# Redesigning a minibinder against a Pedobacter XRE-family regulator, one side chain at a time

The target is the transcriptional regulator with XRE-family HTH domain from Pedobacter, possibly one domain of the full protein.

Target sequence: MIEMQIISKKIQYLRQQKRWNQSILAEKLKLSVPAVSKIETGMTDINMSRLMQIAEIFEVTLMELLSTDEQYMPSAAYQEAGAIRAKLMLREDEITQLQKKLIDLYEVCRKGLL

Starting binder sequence: MSEDELFIRNDELATEILFAAFNGESPKVLAELAAEYRRVARELGESSDSAEAMSEYVIEALEENGGDPEEFLELLAAN

Predicted starting complex, target first:
Amino acid sequence: MIEMQIISKKIQYLRQQKRWNQSILAEKLKLSVPAVSKIETGMTDINMSRLMQIAEIFEVTLMELLSTDEQYMPSAAYQEAGAIRAKLMLREDEITQLQKKLIDLYEVCRKGLL
Amino acid sequence: MSEDELFIRNDELATEILFAAFNGESPKVLAELAAEYRRVARELGESSDSAEAMSEYVIEALEENGGDPEEFLELLAAN
């Protein structure tokens, strides 16, 4: 399975190398700026037609765009790992809050029986 | 703020708005972010179109999450 988060960060990298803000890429793709931002953060899936369009815009082959070769992706892979760790930390915090609520509910039930 | 710092900040703000709206942050938080995005985009010499598109995204997210898009717009106008 192709890692879409890696490809999303590669798209962001290519844009930043061109010194384009997101509005320039949005114009070229005929998308809104939020839509480009979703593509670059991995919040939305990117279909093959869109990937071919992006490859054309950055003047790379589709294979170059999809490549996970270290030459193209050393900082993107690191950034993706950071994003996954941030998501994990958020979910761990949610679990902790639910555990606290369970402890509180247990104490209320125990107190009520007594 | 240098042009490089503005460029980086603009990317950061776009990401912050997306996640803040997705996470259901308050209209006040979203309006502060949208106002800063508008300010940075203006300093970069962009038209208002990008800032308006980001505000429209926030409005849509607030409507989907049961939030108050009118409060967001009032707070944004006050900035």
């Amino acid at each position: 399975m192709i890692e879409m988060q890696i490809i999303s960060k590669k798209i962001q990298y290519l844009r930043q190398q061109k010194r384009w803000n997101q509005s320039i890429l949005a114009e070229k793709l005929k998308l809104s700026v939020p839509a480009v931002s979703k593509i670059e953060t991995g919040m939305t899936d990117i279909n093959m037609s869109r990937l071919m369009q992006i490859a054309e815009i950055f003047e790379v082959t589709l294979m170059e765009l999809l490549s996970t070769d270290e030459q193209y992706m050393p900082s993107a892979a690191y950034q993706e790992a950071g994003a996954i760790r941030a998501k994990l930390m958020l979910r761990e915090d949610e679990i902790t809050q639910l555990q606290k609520k369970l402890i509180d509910l247990y104490e209320v039930c125990r107190k009520g029986l007594l | 703020m240098s042009e490089d710092e503005l460029f980086i900040r603009n990317d950061e703000l776009a990401t912050e708005i997306l996640f803040a709206a997705f996470n259901g942050e308050s209209p006040k938080v979203l309006a502060e972010l949208a106002a800063e995005y508008r300010r940075v985009a203006r300093e970069l010499g962009e038209s208002s179109d990008s800032a308006e598109a980001m505000s429209e995204y926030v409005i849509e997210a607030l409507e989907e999450n049961g939030g108050d898009p009118e409060e967001f717009l009032e707070l944004l106008a006050a900035n």

Every structure and every change in binding described here was computed, not measured at the bench.

## F7S

The first round replaces F7, on the binder's helix 1, with serine. In the starting design, which serves as the first reference, this phenylalanine lies against Q16, R19, W20 and N21 of the target.

F7S renders the binder far less potent at binding the target, according to the prediction, so the reference stays as it was. The model does not place S7 reliably, and no new contacts can be read from it. A likely reason is lost apolar surface: serine is small and polar, and cannot cover what the aromatic ring covered.

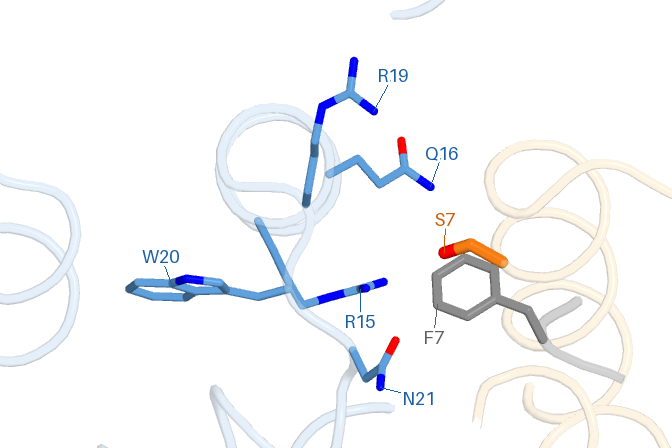
F7S in close-up, with the old side chain in gray, the new one in orange and target residues R15, Q16, R19, W20 and N21 in blue. Throughout, dashed lines are the polar contacts of just the one model drawn; the text goes by what most predictions agree on, which may be fewer bonds.

## F7W

The same helix 1 position now receives tryptophan. The starting point is again F7, resting on the target's Q16, R19, W20 and N21, and this replacement keeps the aromatic character while adding bulk.

Due to F7W, the predicted interaction is badly undermined, and the reference is unchanged. The model gives no trustworthy placement for W7. Since the new side chain is still aromatic, size is the natural suspect: the larger ring system may not fit the space that phenylalanine occupies.

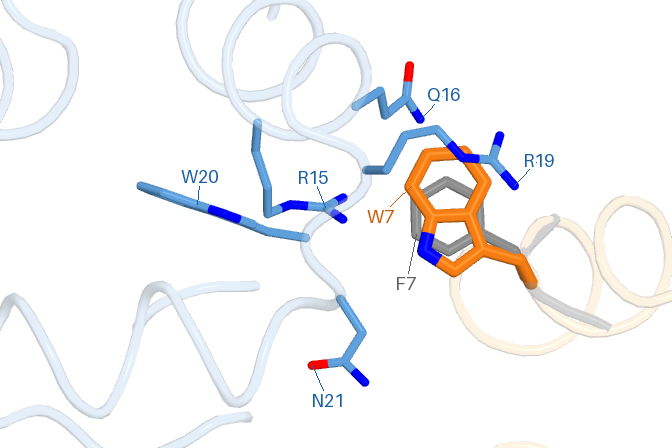
F7W laid onto the earlier design's pose, with target residues R15, Q16, R19, W20 and N21.

## D11Y

One helical turn further along helix 1 sits D11, which forms a salt bridge with the target's R15 and a hydrogen bond to its Q16. This round replaces it with tyrosine, trading a negative charge for a large aromatic ring.

The D11Y variant was built from the reference, and toward the target it is predicted to be much the weaker binder. The reference carries on without it. Y11 has no dependable position in the model. The simplest inference is that tyrosine, being uncharged, cannot replace the salt bridge to R15.

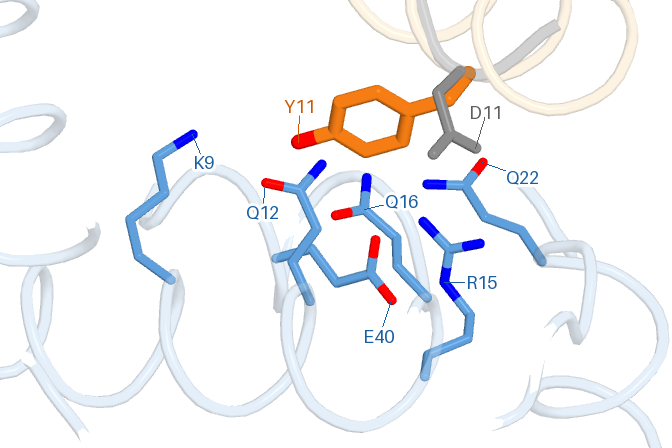
D11Y laid onto the earlier design's pose, with target residues K9, Q12, R15, Q16, Q22 and E40.

## Y37N

Attention moves to the binder's helix 2, where Y37 makes only marginal contact with V33 of the target. The replacement is asparagine, which is smaller, polar and not aromatic.

Here is the call for Y37N: predicted binding is down, though less drastically than in the rounds before it. The reference holds. N37 cannot be placed with confidence, and the slight contact that Y37 made is too little to explain the drop.

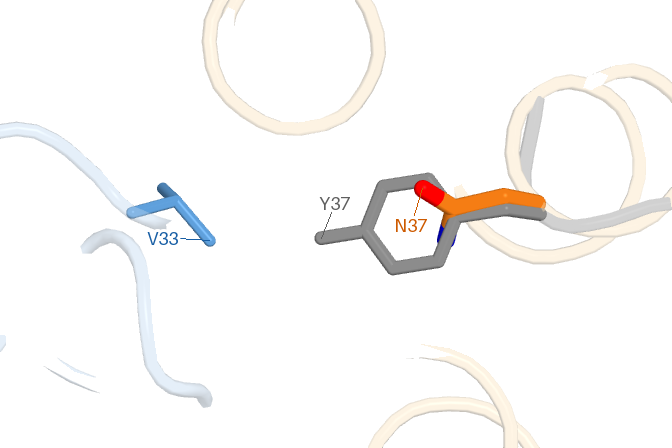
Y37N laid onto the earlier design's pose, with target residue V33.

## A53K

On the binder's helix 3, A53 rests its small methyl side chain against the target's P34. This round puts lysine there, which is long and positively charged.

The predicted outcome for A53K, with the reference as the point of comparison, is a heavy loss, and alanine stays. The model offers no reliable pose for K53. The positive charge may be what hurts, because the target already presents a basic residue, K38, in this part of the site.

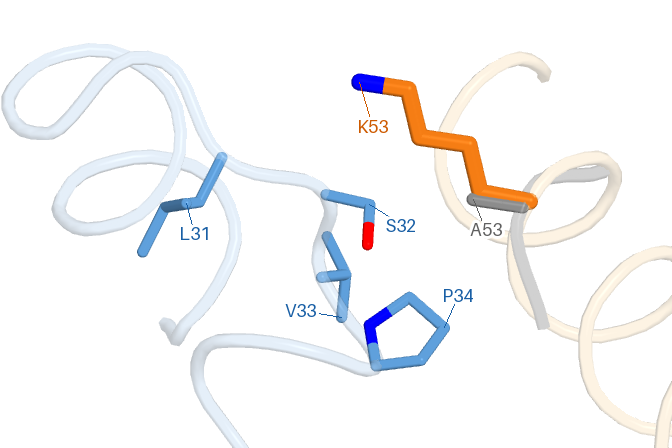
A53K laid onto the earlier design's pose, with target residues L31, S32, V33 and P34.

## L18V

L18, in helix 1, nestles against S37, K38 and M43 of the target. Valine takes its place here: still apolar, but shorter.

With L18V, predicted binding deteriorates sharply versus the reference, which keeps its leucine. V18 has no dependable placement. The shorter side chain probably fills less of the space leucine occupied, although the size of the loss is more than the contacts alone explain.

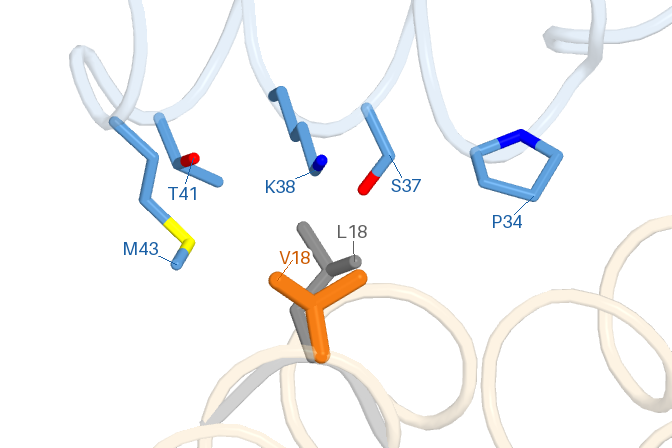
L18V laid onto the earlier design's pose, with target residues P34, S37, K38, T41 and M43.

## M54F

Next to A53 on helix 3 is M54, whose flexible side chain touches the target's P34. The replacement is phenylalanine, which is rigid and aromatic.

M54F renders the binder more potent at binding the target, by the model's reckoning, and is carried forward: the reference now contains F54. The new ring still covers P34 and also reaches V33 and S37 of the target. The gain plausibly comes from this broader apolar contact.

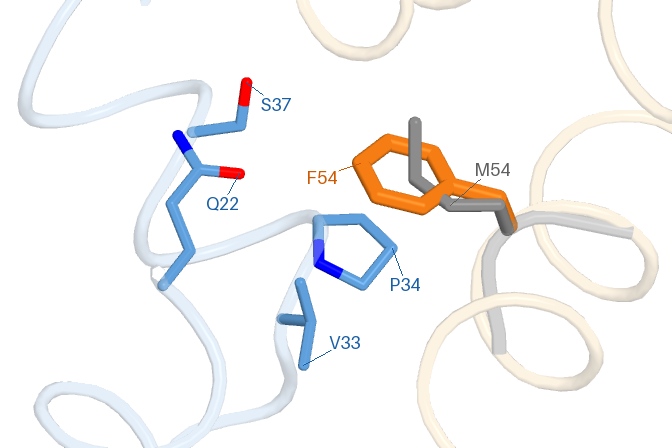
M54F with the old binder laid onto the new pose, and target residues Q22, V33, P34 and S37.

## L33D

L33 lies in helix 2 and has no steady contact with the target. This round replaces it with aspartate, swapping an apolar side chain for a negatively charged one.

Due to L33D, the interaction is severely undermined in the prediction, so L33 remains in the reference. D33 does form a salt bridge with the target's K87, but the binder adopts a different pose. One possible reading is that leucine supports the binder's own fold, where a charge would be unwelcome. The new salt bridge evidently does not compensate.

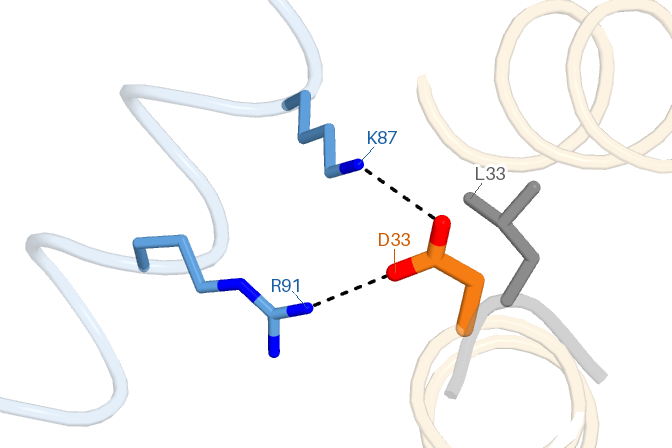
L33D with the old binder laid onto the new pose, and target residues K87 and R91.

## F7N

Position 7 comes up again, now in the reference that carries F54. There F7 covers Q16, R19 and W20 of the target, and the replacement is asparagine.

The F7N variant was built from that reference, and toward the target it is predicted to be far the weaker binder. Phenylalanine stays. The pose shifts, leaving N7 only grazing R19 and N21. As with serine, a small polar side chain probably offers too little apolar surface here.

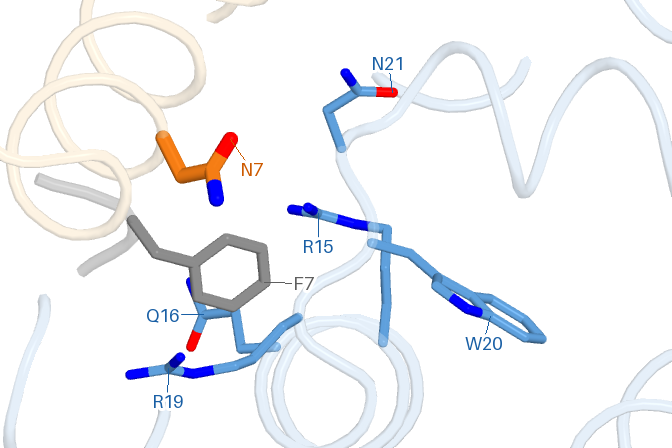
F7N in close-up, with target residues R15, Q16, R19, W20 and N21.

## A53E

Back on helix 3, A53 still sits against the target's P34. This round introduces glutamate, which is long like lysine but carries the opposite charge.

Here is the call for A53E: predicted binding is up. The replacement joins M54F in the reference. The pose shifts, and the side chain of E53 now lies along S32 and P34 while hydrogen-bonding to the backbone of V33. That added polar contact is a reasonable explanation. Set beside the lysine result, it suggests that the sign of the charge matters at this position more than length does.

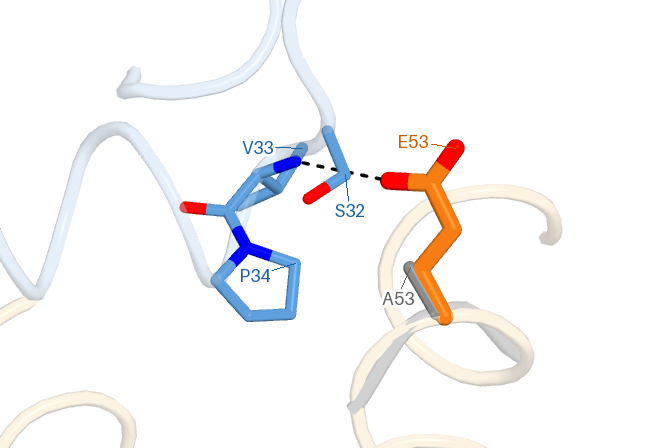
A53E with the old binder laid onto the new pose, and target residues S32, V33 and P34.

## E53R

The new glutamate is tested directly. E53 contacts S32 and P34 of the target and hydrogen-bonds to the V33 backbone; the replacement is arginine, again long but positively charged.

The predicted outcome for E53R, with the reference as the point of comparison, is a large loss, and E53 is retained. R53 has no reliable pose, so its contacts cannot be read. The result agrees with the lysine round: a positive charge appears to be poorly tolerated here.

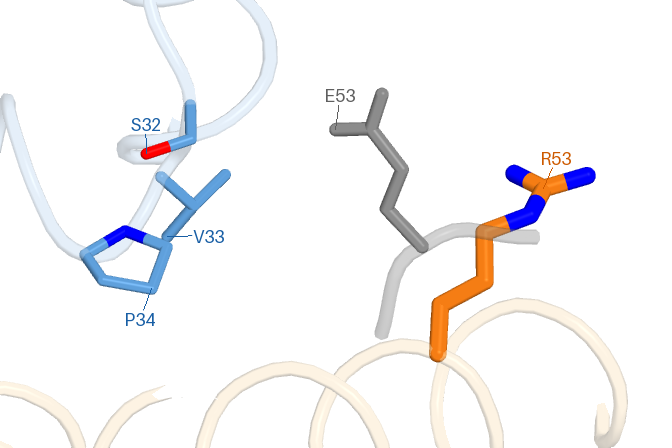
E53R in close-up, with target residues S32, V33 and P34.

## E25F

E25 belongs to a loop of the binder and makes no steady contact with the target. Phenylalanine replaces it in this round, so a charged side chain gives way to a bulky apolar one.

With E25F, predicted binding deteriorates greatly versus the reference, and E25 stays. F25 makes no steady target contact either, yet the pose shifts. The contacts do not account for the loss.

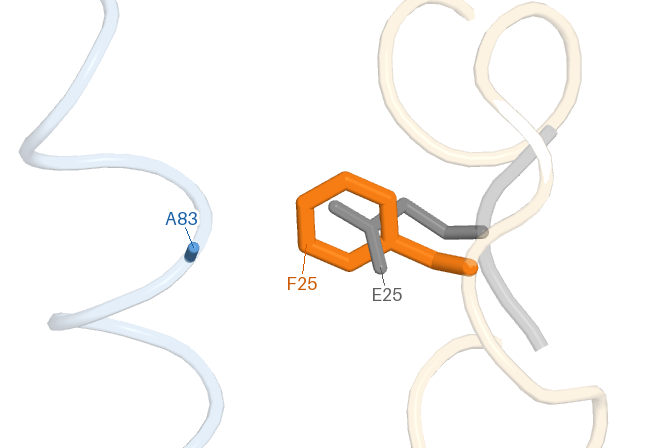
E25F with the old binder laid onto the new pose, and target residue A83.

## D4W

Near the start of helix 1, D4 forms a salt bridge with R19 of the target. The replacement is tryptophan, which gives up the charge for a large aromatic surface.

D4W renders the binder neither more nor less potent at binding the target, as far as the prediction can tell, and the reference keeps its aspartate. W4 lies against the same R19. Contact between the ring and arginine may roughly offset the lost salt bridge.

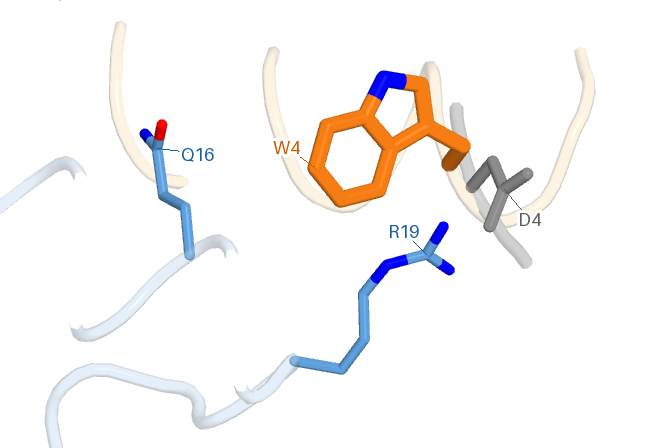
D4W in close-up, with target residues Q16 and R19.

## F7L

Position 7 returns once more. F7 covers the target's Q16, R19 and W20, and leucine now replaces it: apolar, but smaller and not aromatic.

Due to F7L, the predicted interaction is essentially undisturbed. With no clear advantage, the replacement is not carried forward. L7 touches R19 and N21 rather than the full set phenylalanine reached. Its apolar character may be enough to hold the position, which would also fit the failures of serine and asparagine.

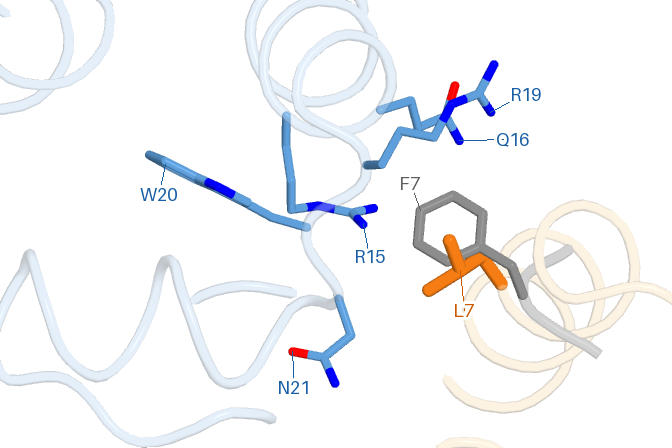
F7L in close-up, with target residues R15, Q16, R19, W20 and N21.

## A14F

A14, in the middle of helix 1, only just meets Q22 and S37 of the target. This round replaces the small alanine with phenylalanine.

The A14F variant was built from the reference, and toward the target it is predicted to be a much weaker binder. Alanine remains. F14 does make fuller contact, against Q22 and V33, but the whole pose is different. The likely problem is bulk: a large ring where the helix runs close to the target may force the binder out of its earlier arrangement.

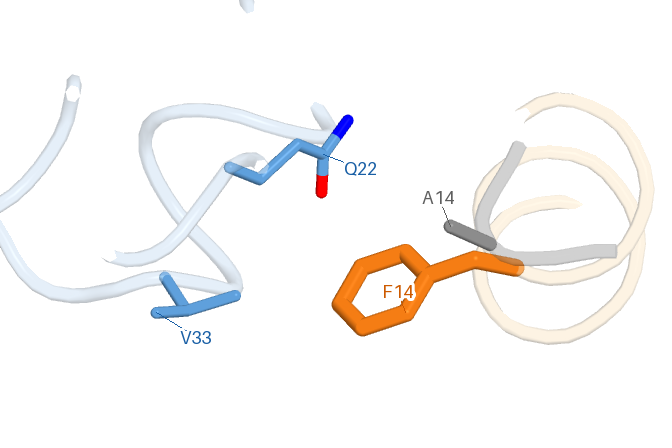
A14F with the old binder laid onto the new pose, and target residues Q22 and V33.

## E46K

E46 sits in a binder loop, where it rests against N21 and S23 of the target and hydrogen-bonds to S23. The replacement is lysine, which reverses the charge.

Here is the call for E46K: predicted binding is far down, and the reference keeps E46. K46 cannot be placed with confidence. Reversing the charge is the obvious suspect, since the target's site carries several basic residues, though without a reliable pose this stays tentative.

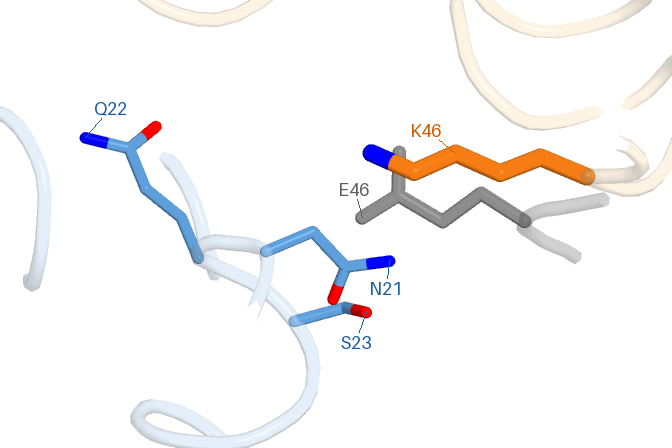
E46K laid onto the earlier design's pose, with target residues N21, Q22 and S23.

## I8Y

I8 is the neighbor of F7 on helix 1, but has no steady contact with the target. Tyrosine replaces it here, bringing an aromatic ring and a hydroxyl group.

The predicted outcome for I8Y, with the reference as the point of comparison, is a gain, so Y8 joins E53 and F54 in the reference. The new side chain settles against the target's Q16. A larger side chain making contact where there was none is the probable source of the improvement.

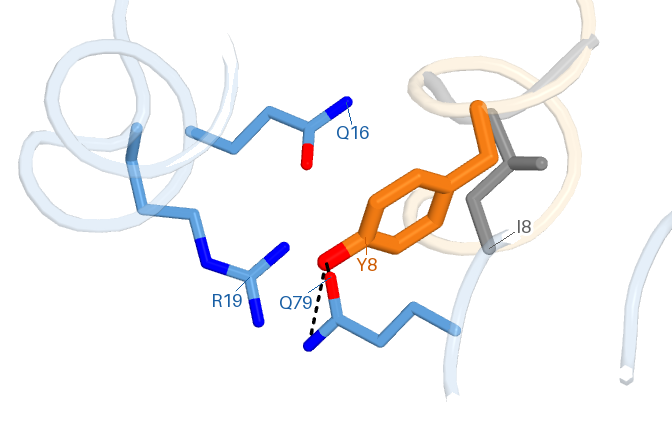
I8Y with the old binder laid onto the new pose, and target residues Q16, R19 and Q79.

## L18T

Helix 1's L18 is revisited, still set against the target's S37, K38 and M43. The replacement is threonine, which is shorter than leucine and partly polar.

With L18T, predicted binding deteriorates versus the reference, and leucine stays. T18 hydrogen-bonds to S37 and keeps touching K38 and M43. Elsewhere, the backbone of A14 gains a hydrogen bond to S37, and F54 now touches S37 too. These additions do not rescue the variant, perhaps because threonine offers less apolar surface than leucine.

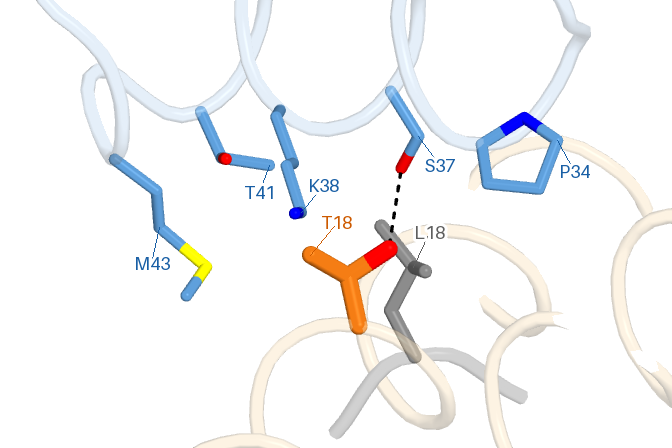
L18T in close-up, with target residues P34, S37, K38, T41 and M43.

## The final design

The best design overall is the reference that entered the last round. It carries M54F, A53E and I8Y, and is predicted to bind far more strongly than the starting design. Its modelled interface is confident.

Final binder sequence: MSEDELFYRNDELATEILFAAFNGESPKVLAELAAEYRRVARELGESSDSAEEFSEYVIEALEENGGDPEEFLELLAAN

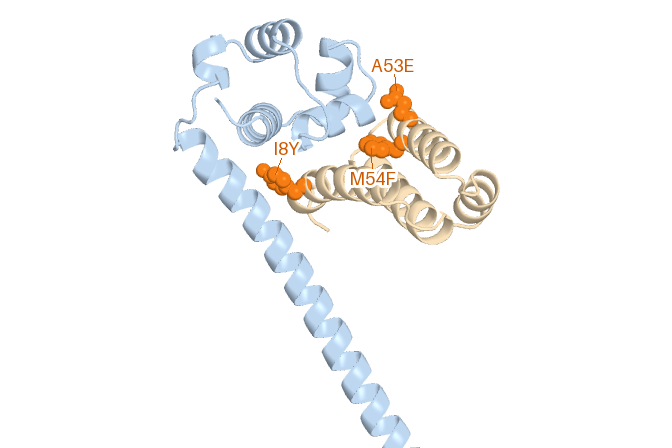
The whole final complex, with the target in pale blue, the binder in pale orange and the side chains that differ from the start as orange spheres.

## What this target wants from a binder

The predictions favor a binder whose helix 1 and helix 3 share the work, with a loop residue helping at the edge.

On helix 1, position 7 wants an apolar side chain of moderate size. Phenylalanine and leucine are predicted to perform alike, while serine, asparagine and the bulkier tryptophan all fall far behind. Position 8 gains from tyrosine against Q16. An acid at position 11 suits R15, although tyrosine is the only alternative tried. Position 4 is more forgiving, since aspartate and tryptophan both manage R19. Position 18 favors leucine over the shorter valine and threonine, and position 14 is best kept small, judging by phenylalanine alone.

On helix 3, position 53 favors glutamate, accepts alanine less well, and does poorly with lysine or arginine. Beside it, phenylalanine at 54 is preferred to methionine for covering V33 and P34. In the loop, E46 contacts N21, and reversing its charge is predicted to be costly.

T15, F19, F22 and Y57 also touch the target in the final model, but were never varied, so their importance is untested.

The main things to avoid are positive charge at positions 53 and 46, small polar side chains at position 7, and extra bulk where the helix lies close to the target. More contact is not always better: A14F and L33D both gain contacts in the model, yet lose binding as the pose changes. Positions with little or no target contact also deserve care, because replacements at 25, 33 and 37 are all predicted to weaken binding.